The surface this nanobody covers is a run of β-strands, with neighbouring helices and an acidic loop, on an ASCH domain-containing protein from Weissella. All structures and outcomes here are computed, so the verdicts reflect predicted interfaces rather than measured affinities.

Target: MTPVVIDELAELVVKDKKVGTTSAVSLYEHDEPMPYVGALSIVLNSAEQPVAVIEATQVEKIRFDDVTPEHARLEGEGDLSLSYWRQVHKDIFESLFQGELGRPFNGDELVIFETFKRVF

Starting nanobody: EVQLVESGGGVVQPGGSLRLSCAASGFTFSNFYMSWVRQAPGKGPEWVSSISKGSDETLYADSVKGRFTISRDNSKNTLYLQMNSLRPEDTALYYCAKEGRGPLNKLYSSQGTLVTVSS

Modelled complex:
Amino acid sequence: MTPVVIDELAELVVKDKKVGTTSAVSLYEHDEPMPYVGALSIVLNSAEQPVAVIEATQVEKIRFDDVTPEHARLEGEGDLSLSYWRQVHKDIFESLFQGELGRPFNGDELVIFETFKRVF
Amino acid sequence: EVQLVESGGGVVQPGGSLRLSCAASGFTFSNFYMSWVRQAPGKGPEWVSSISKGSDETLYADSVKGRFTISRDNSKNTLYLQMNSLRPEDTALYYCAKEGRGPLNKLYSSQGTLVTVSS
């Protein structure tokens, strides 16, 4: 992820335009817990500075290919379309899977979609 | 389930000391760098300190250098913050935090422990 993209996502959260985020199940360590409702997170910019505090209000585990237009809208990125969301997240997860797991990413992979509210 | 449970907060006079603890469970604590973040009433969050997996690198915000010491005990899955020479401006809710996953850059944190520095 480039510093520009990191800062764009953080600003979307600060402006309450981004209220969802997605992570890939396979990138978690075996004994690493996944997000849960009520979990607090501190959002950082590219300089590692905190810019917001968020609280998970909903957590869904779904196939990448089953992500919906409503999920994409909640992520608040680009033109809010599912096609934009899929291209961006496919690119990101392909890079992470190759770099961290040494294998390809495909649409059957499970992802965790968190809906959240900003509490600061 | 991941749990980060802070303790050691309370009310202390200026110049006093507190030691915060953060007990971690539900993940391999030794695999992650850990951080302390604080949030003063009505203000945004502020990074305080971070410590590497093996404690060989520690980092501090300028506002706390020389007064605060971060440490960890990987055998007890516990993160510590020793806070000395406390000032009223150190009054805040203190969180310990673990690095998160995914494109949004974030730290997973607990509910925090309140430190109040006042006469």

Numbering is sequential along each chain and follows no antibody scheme. Every edit is in the binder, and each trial is compared with the parent sequence, the best design up to that point.

What happens with p.Gly100Val and p.Pro103Leu together? Binder Gly100 has no consistent partner, while Pro103 rests against target Met1 and Ile92.

Prediction: The design ranks about the same, and the parent sequence stays. Val100 grazes target Glu32, and Leu103 meets target Ile92 and Phe93. Polar contacts both appear and disappear elsewhere, perhaps cancelling out.

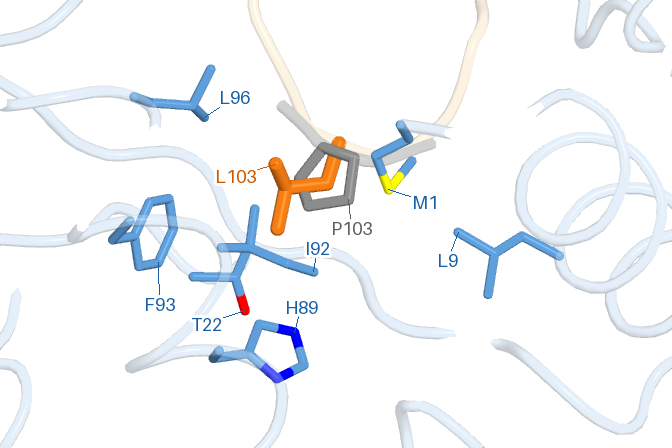
The p.Pro103Leu edit near target Met1, Ile92 and Phe93, with the old side chain gray, the new one orange and target residues blue. The close-ups each come from a single predicted structure, whose polar contacts are dashed; only those that persist from model to model count as bonds in the text.

How does p.Lys106Phe fare? Binder Lys106 lies against target Ser41 and forms a salt bridge with target Glu114.

Prediction: This variant is less likely to bind, by the model, and is dropped. Phe106 still touches target Ser41, but the salt bridge is gone, as is binder Tyr108's hydrogen bond to target Glu114. Leaving that acid without these partners probably explains the loss.

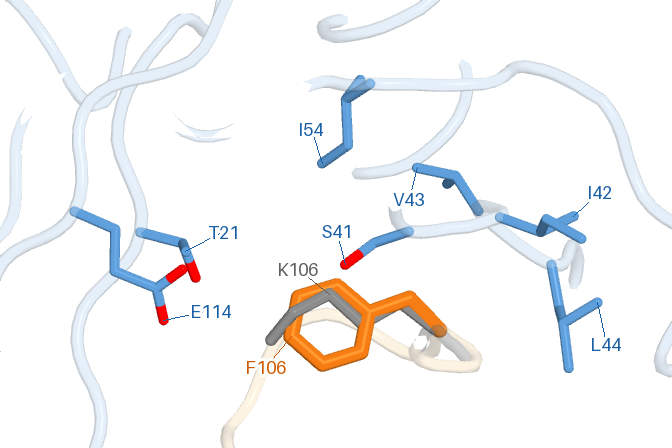
The p.Lys106Phe edit beside target Ser41 and Glu114.

What about p.Arg101Lys with p.Pro103Phe? Binder Arg101 leans on target Tyr28 and pairs with target Glu32, and Pro103 touches target Met1 and Ile92.

Prediction: The pair ranks far lower and is discarded. The model cannot place the binder reliably, so there are no contacts to interpret and neither edit can be singled out.

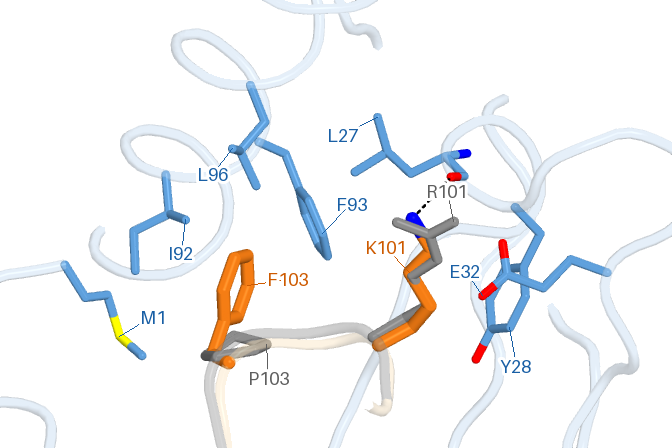
The p.Arg101Lys and p.Pro103Phe edits with target Tyr28, Glu32 and Ile92.

What follows from replacing two aromatics through p.Phe32Arg and p.Tyr108Leu? Binder Phe32 sits against target Glu32, and Tyr108 hydrogen-bonds to target Glu114.

Prediction: The design ranks higher and becomes the parent sequence. Leu108 settles against target Pro33, while Arg32 only brushes target Glu100. Leucine may suit the nonpolar proline ring, and arginine the acidic surroundings, but this trial cannot divide the credit.

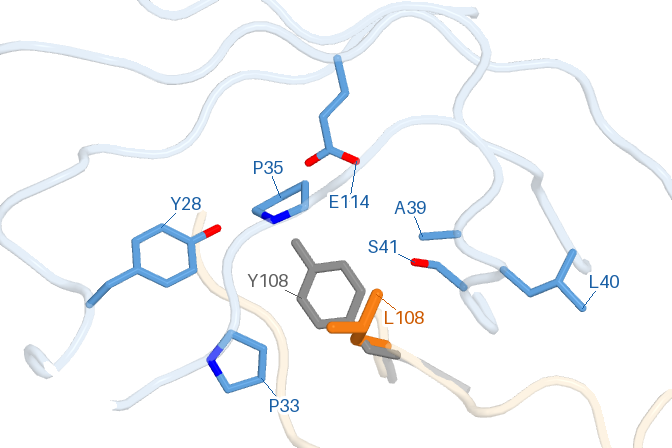
The p.Tyr108Leu edit near target Pro33 and Glu114.

What does p.Pro103Leu do alone? Binder Pro103 still contacts target Met1 and Ile92.

Prediction: It ranks lower, so proline stays. Leu103 leaves target Met1 and lies against target His89, Ile92 and Phe93, while binder Ser109 loses a hydrogen bond to the backbone of target Leu40. Binder Arg32 gains salt bridges, so contacts alone do not explain the decline. Proline's rigidity may help shape the binder's loop.

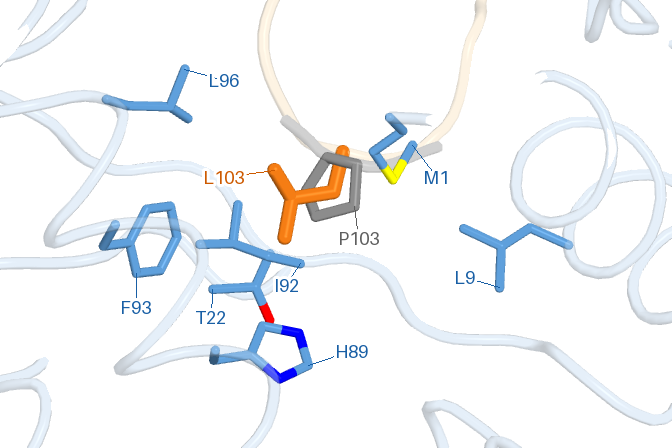
The p.Pro103Leu edit among target Met1, His89, Ile92 and Phe93.

Where do p.Gly102Thr and p.Leu108Tyr lead? Binder Gly102 lightly touches target Thr22 and Ser23, and Leu108 rests on target Pro33.

Prediction: The result is less likely to bind, by the model, and neither edit is kept. Thr102 presses against target Thr21, Thr22 and Ser23. Tyr108 trades target Pro33 for Pro35 and regains its hydrogen bond to target Glu114. Losing either glycine's backbone freedom or leucine's fit could outweigh these additions.

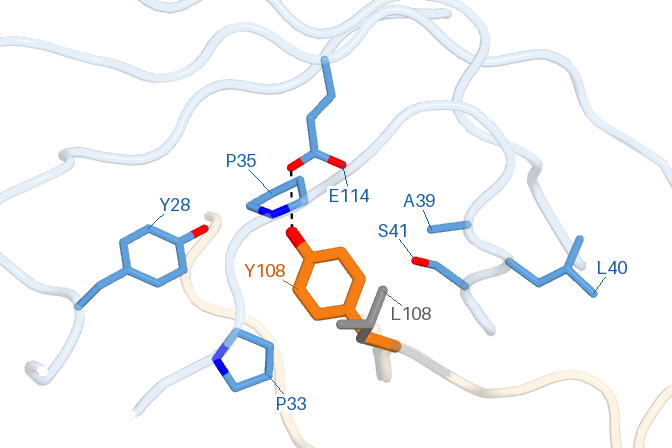
The p.Leu108Tyr edit with target Pro33, Pro35 and Glu114.

How does the interface respond to p.Asn105Tyr? Binder Asn105 lies against target Leu44, and their backbones share a hydrogen bond.

Prediction: The ranking is essentially unchanged, and the parent sequence stands. Tyr105 keeps both interactions and also reaches target Ile6 and Glu48. The extra surface apparently offers little net benefit.

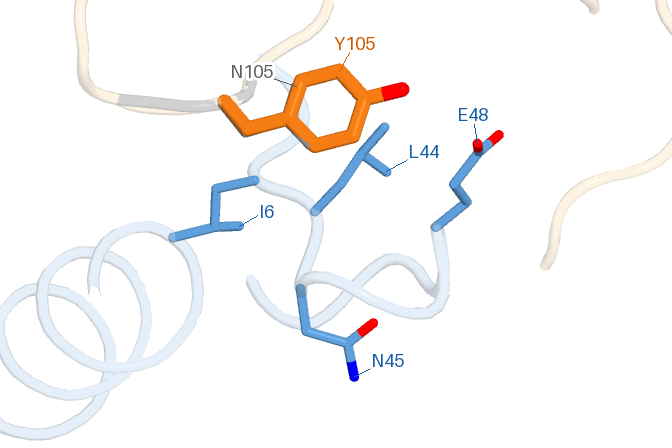
The p.Asn105Tyr edit beside target Ile6, Leu44 and Glu48.

What comes of p.Glu99Gly with p.Arg101Lys? Binder Glu99 just skims target Glu32, while Arg101 forms a salt bridge with that residue and touches target Tyr28.

Prediction: This design is far less likely to bind, by the model, and is set aside. No dependable arrangement of the complex emerges. Both trials containing Lys101 end this way, suggesting that lysine cannot replace arginine's broad, flat charged group, although neither tests that edit alone.

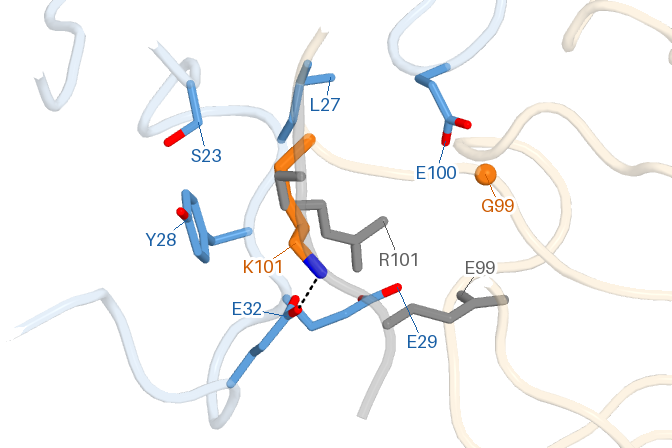
The p.Arg101Lys and p.Glu99Gly edits near target Tyr28, Glu32 and Glu100.

What is the effect of p.Thr28His plus p.Lys98Ile? Binder Thr28 makes only glancing contact with target Asp31. Lys98 lies against target Glu32 and Pro33, forming a salt bridge with the former.

Prediction: The combination ranks higher, and both edits enter the parent sequence. His28 remains at the fringe of target Asp31, and Ile98 has no persistent contact. Binder Arg32, however, now forms a salt bridge with target Glu32. Removing the lysine may free that acid to pair with the arginine.

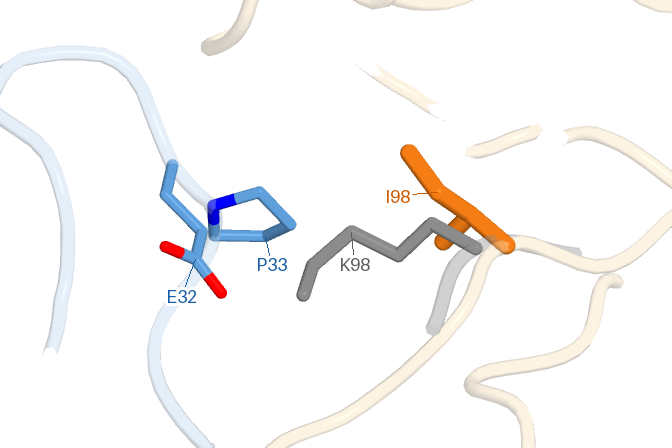
The p.Lys98Ile edit beside target Glu32 and Pro33.

What if p.Ile98Lys and p.Leu108Tyr restore two starting residues? Binder Ile98 has no regular partner, and Leu108 touches target Pro33.

Prediction: The variant ranks far lower and is not kept. Lys98 recovers its contacts with target Glu32 and Pro33, and Tyr108 moves to target Pro35. Meanwhile, binder Arg101 loses a salt bridge to target Glu100 and a hydrogen bond to the backbone of target Leu27. The pair may unsettle the surrounding polar network.

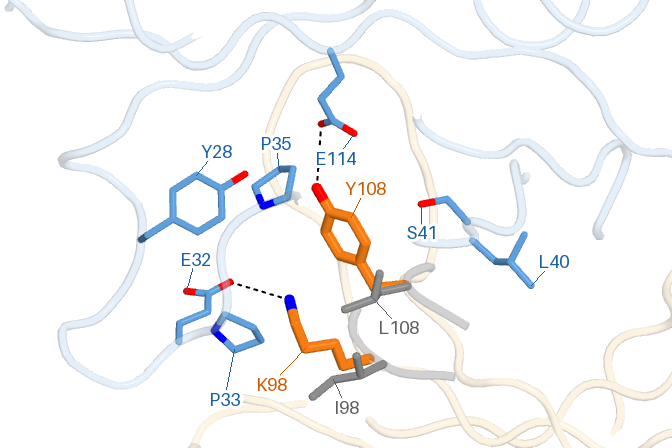
The p.Leu108Tyr and p.Ile98Lys edits with target Glu32, Pro33 and Pro35.

How does p.Asn105Pro compare with the parent sequence? Binder Asn105 contacts target Leu44, bonds to its backbone, and here also hydrogen-bonds to target Glu48.

Prediction: Proline ranks lower, so asparagine remains. Pro105 retains the backbone bond and touches target Ile6, but the link to target Glu48 disappears. Next door, binder Leu104 loses contact with target Leu9 and Phe116, suggesting that proline's constrained backbone pulls this leucine partly out of its hydrophobic pocket.

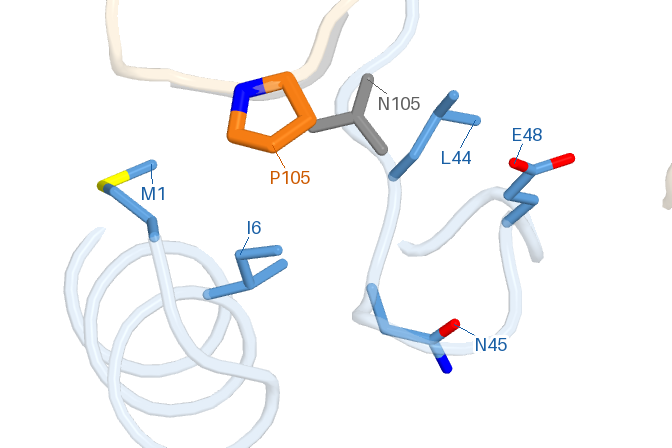
The p.Asn105Pro edit near target Ile6, Leu44 and Glu48.

What does the reversion p.His28Thr do? Binder His28 scarcely reaches target Asp31.

Prediction: The design is more likely to bind, by the model, and becomes the parent sequence. Thr28 nestles against target Asp31 with hydrogen bonding that includes a backbone-to-backbone link, probably because the smaller residue allows a closer approach. This design differs by p.Lys98Ile alone from the parent sequence that preceded His28, so the isoleucine edit can now be credited with a gain of its own.

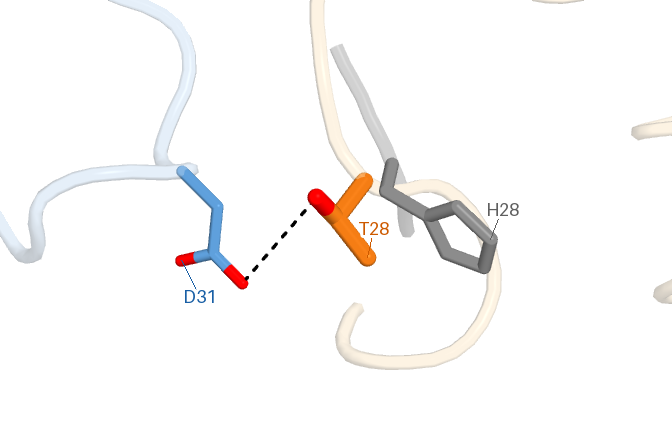
The p.His28Thr edit beside target Asp31.

How does p.Leu108Tyr behave by itself? Binder Leu108 now rests against target Pro33 and Tyr36.

Prediction: Tyrosine ranks lower, and leucine is retained. Tyr108 hydrogen-bonds to target Tyr28 and touches target Pro35, but gives up both of leucine's partners. Binder Thr28 also loses its backbone bond to target Asp31. The larger ring seems to fit this loop less well.

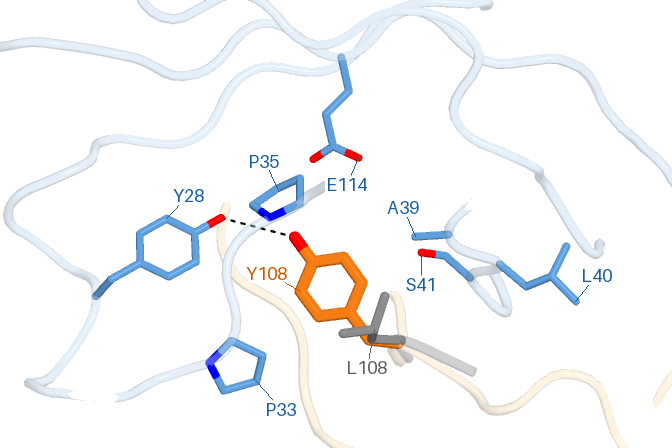
The p.Leu108Tyr edit among target Tyr28, Pro33 and Pro35.

What happens with p.Thr28Asn? Binder Thr28 holds target Asp31 through close contact and both side-chain and backbone hydrogen bonds.

Prediction: The variant is about as likely to bind, by the model, and threonine stays. Asn28 keeps the close contact and backbone bond but loses the side-chain bond. A new hydrogen bond from binder Asn31 to target Glu29 may compensate.

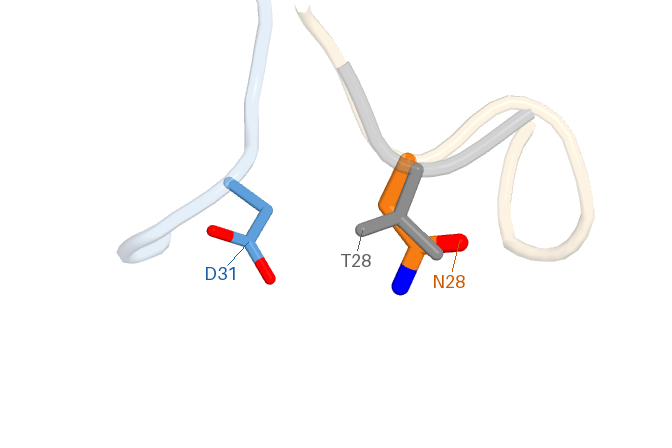
The p.Thr28Asn edit next to target Asp31.

Where does p.Leu107Val place the design? Binder Leu107 pairs its backbone with target Ile42 and lies against target Leu44.

Prediction: It ranks far lower and is dropped. Val107 preserves the backbone bond but leans on target Ile42 instead of Leu44, and binder Gln111 loses touch with target Leu40. Valine is shorter and branches closer to the backbone, so it probably lacks the reach this position needs.

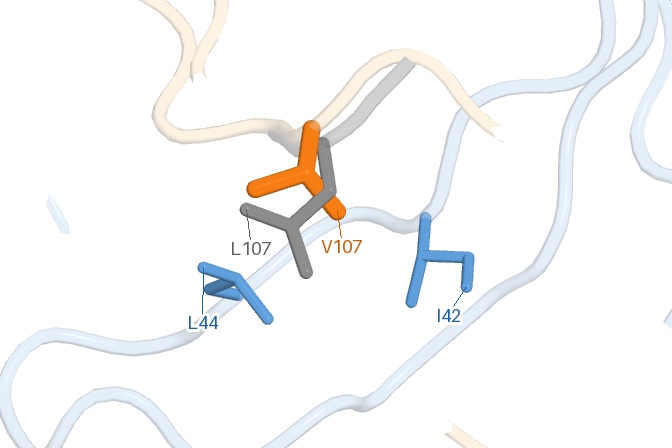
The p.Leu107Val edit with target Ile42 and Leu44.

What does the model make of p.Leu108Phe? Binder Leu108 contacts target Pro33 and Tyr36.

Prediction: Phenylalanine ranks lower, leaving the parent sequence in place. Phe108 keeps target Tyr36 and adds target Ala39, but loses target Pro33, as tyrosine does. That points to the ring's size or shape as the difficulty, since removing the hydroxyl does not solve it.

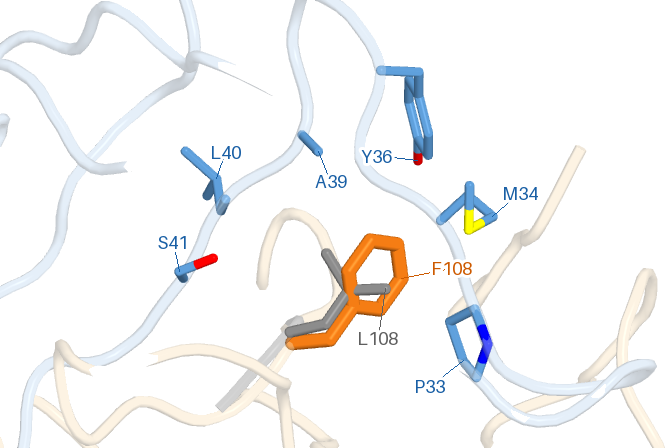
The p.Leu108Phe edit near target Pro33, Tyr36 and Ala39.

How do p.Phe27His and p.Asn105Trp fare together? Binder Phe27 sits on target Pro33, and Asn105 touches target Leu44 and bonds to its backbone.

Prediction: The pair is far less likely to bind, by the model, and is discarded. Trp105 keeps asparagine's contacts and adds target Ile6 and Glu48. His27 shifts from target Pro33 to Asp31, while binder Thr28 loses its backbone bond to that aspartate. Because Tyr105 makes similar contacts without penalty, His27 is the likelier cause, though the edits are not separated.

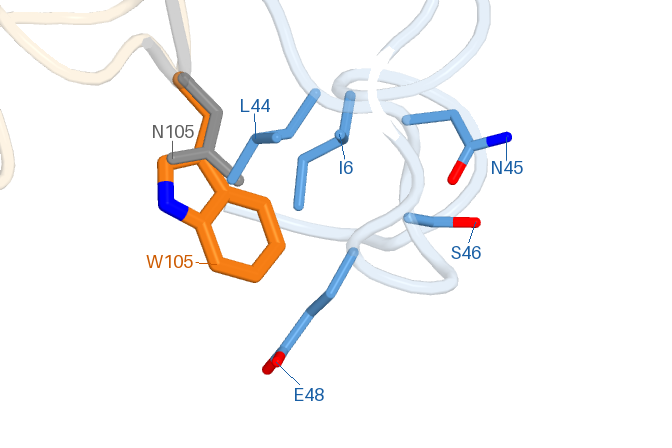
The p.Asn105Trp edit beside target Ile6, Leu44 and Glu48.

The best design overall carries p.Phe32Arg, p.Lys98Ile and p.Tyr108Leu. It ranks far higher than the starting nanobody, and its interface is predicted with confidence.

Final nanobody: EVQLVESGGGVVQPGGSLRLSCAASGFTFSNRYMSWVRQAPGKGPEWVSSISKGSDETLYADSVKGRFTISRDNSKNTLYLQMNSLRPEDTALYYCAIEGRGPLNKLLSSQGTLVTVSS

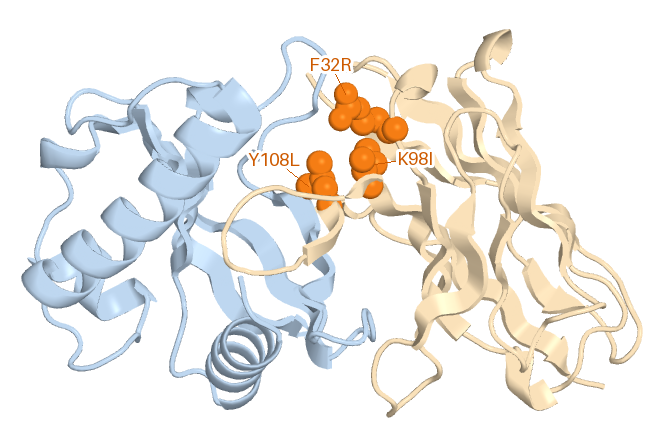
The whole final complex, with the target pale blue, the binder pale orange and side chains that differ from the start as orange spheres.

Against this target, the predictions favor a binder that pairs its backbone with an exposed strand: binder positions 105, 107 and 109 bond to target Leu44, Ile42 and Leu40. Hydrophobic side chains support that pairing. Binder Leu104 fills a pocket that includes target Leu9, Val13, Val43 and Phe116, and binder Leu107 reaches target Leu44. Binder Pro45 and Trp47 add contact around target Pro50.

At the acidic loop, the predictions favor arginine at binder positions 32 and 101, both of which pair with target Glu29 and Glu32. Neighbouring target Pro33 suits nonpolar company, supplied by binder Val2, Phe27, Ile98 and Leu108. A small polar residue at binder 28, threonine or asparagine, fits against target Asp31, and binder Lys106 balances target Glu114.

Single edits argue against aromatics at binder 108, phenylalanine at 106, valine at 107, proline at 105, leucine at 103 and histidine at 28, and isoleucine is preferred to lysine at 98. Binder Lys101 and His27 are suspect only from paired edits. Added bulk alone is not rewarded: the predictions favor side chains that preserve the backbone pairing, the leucine contacts and the charged partners of the target's acids.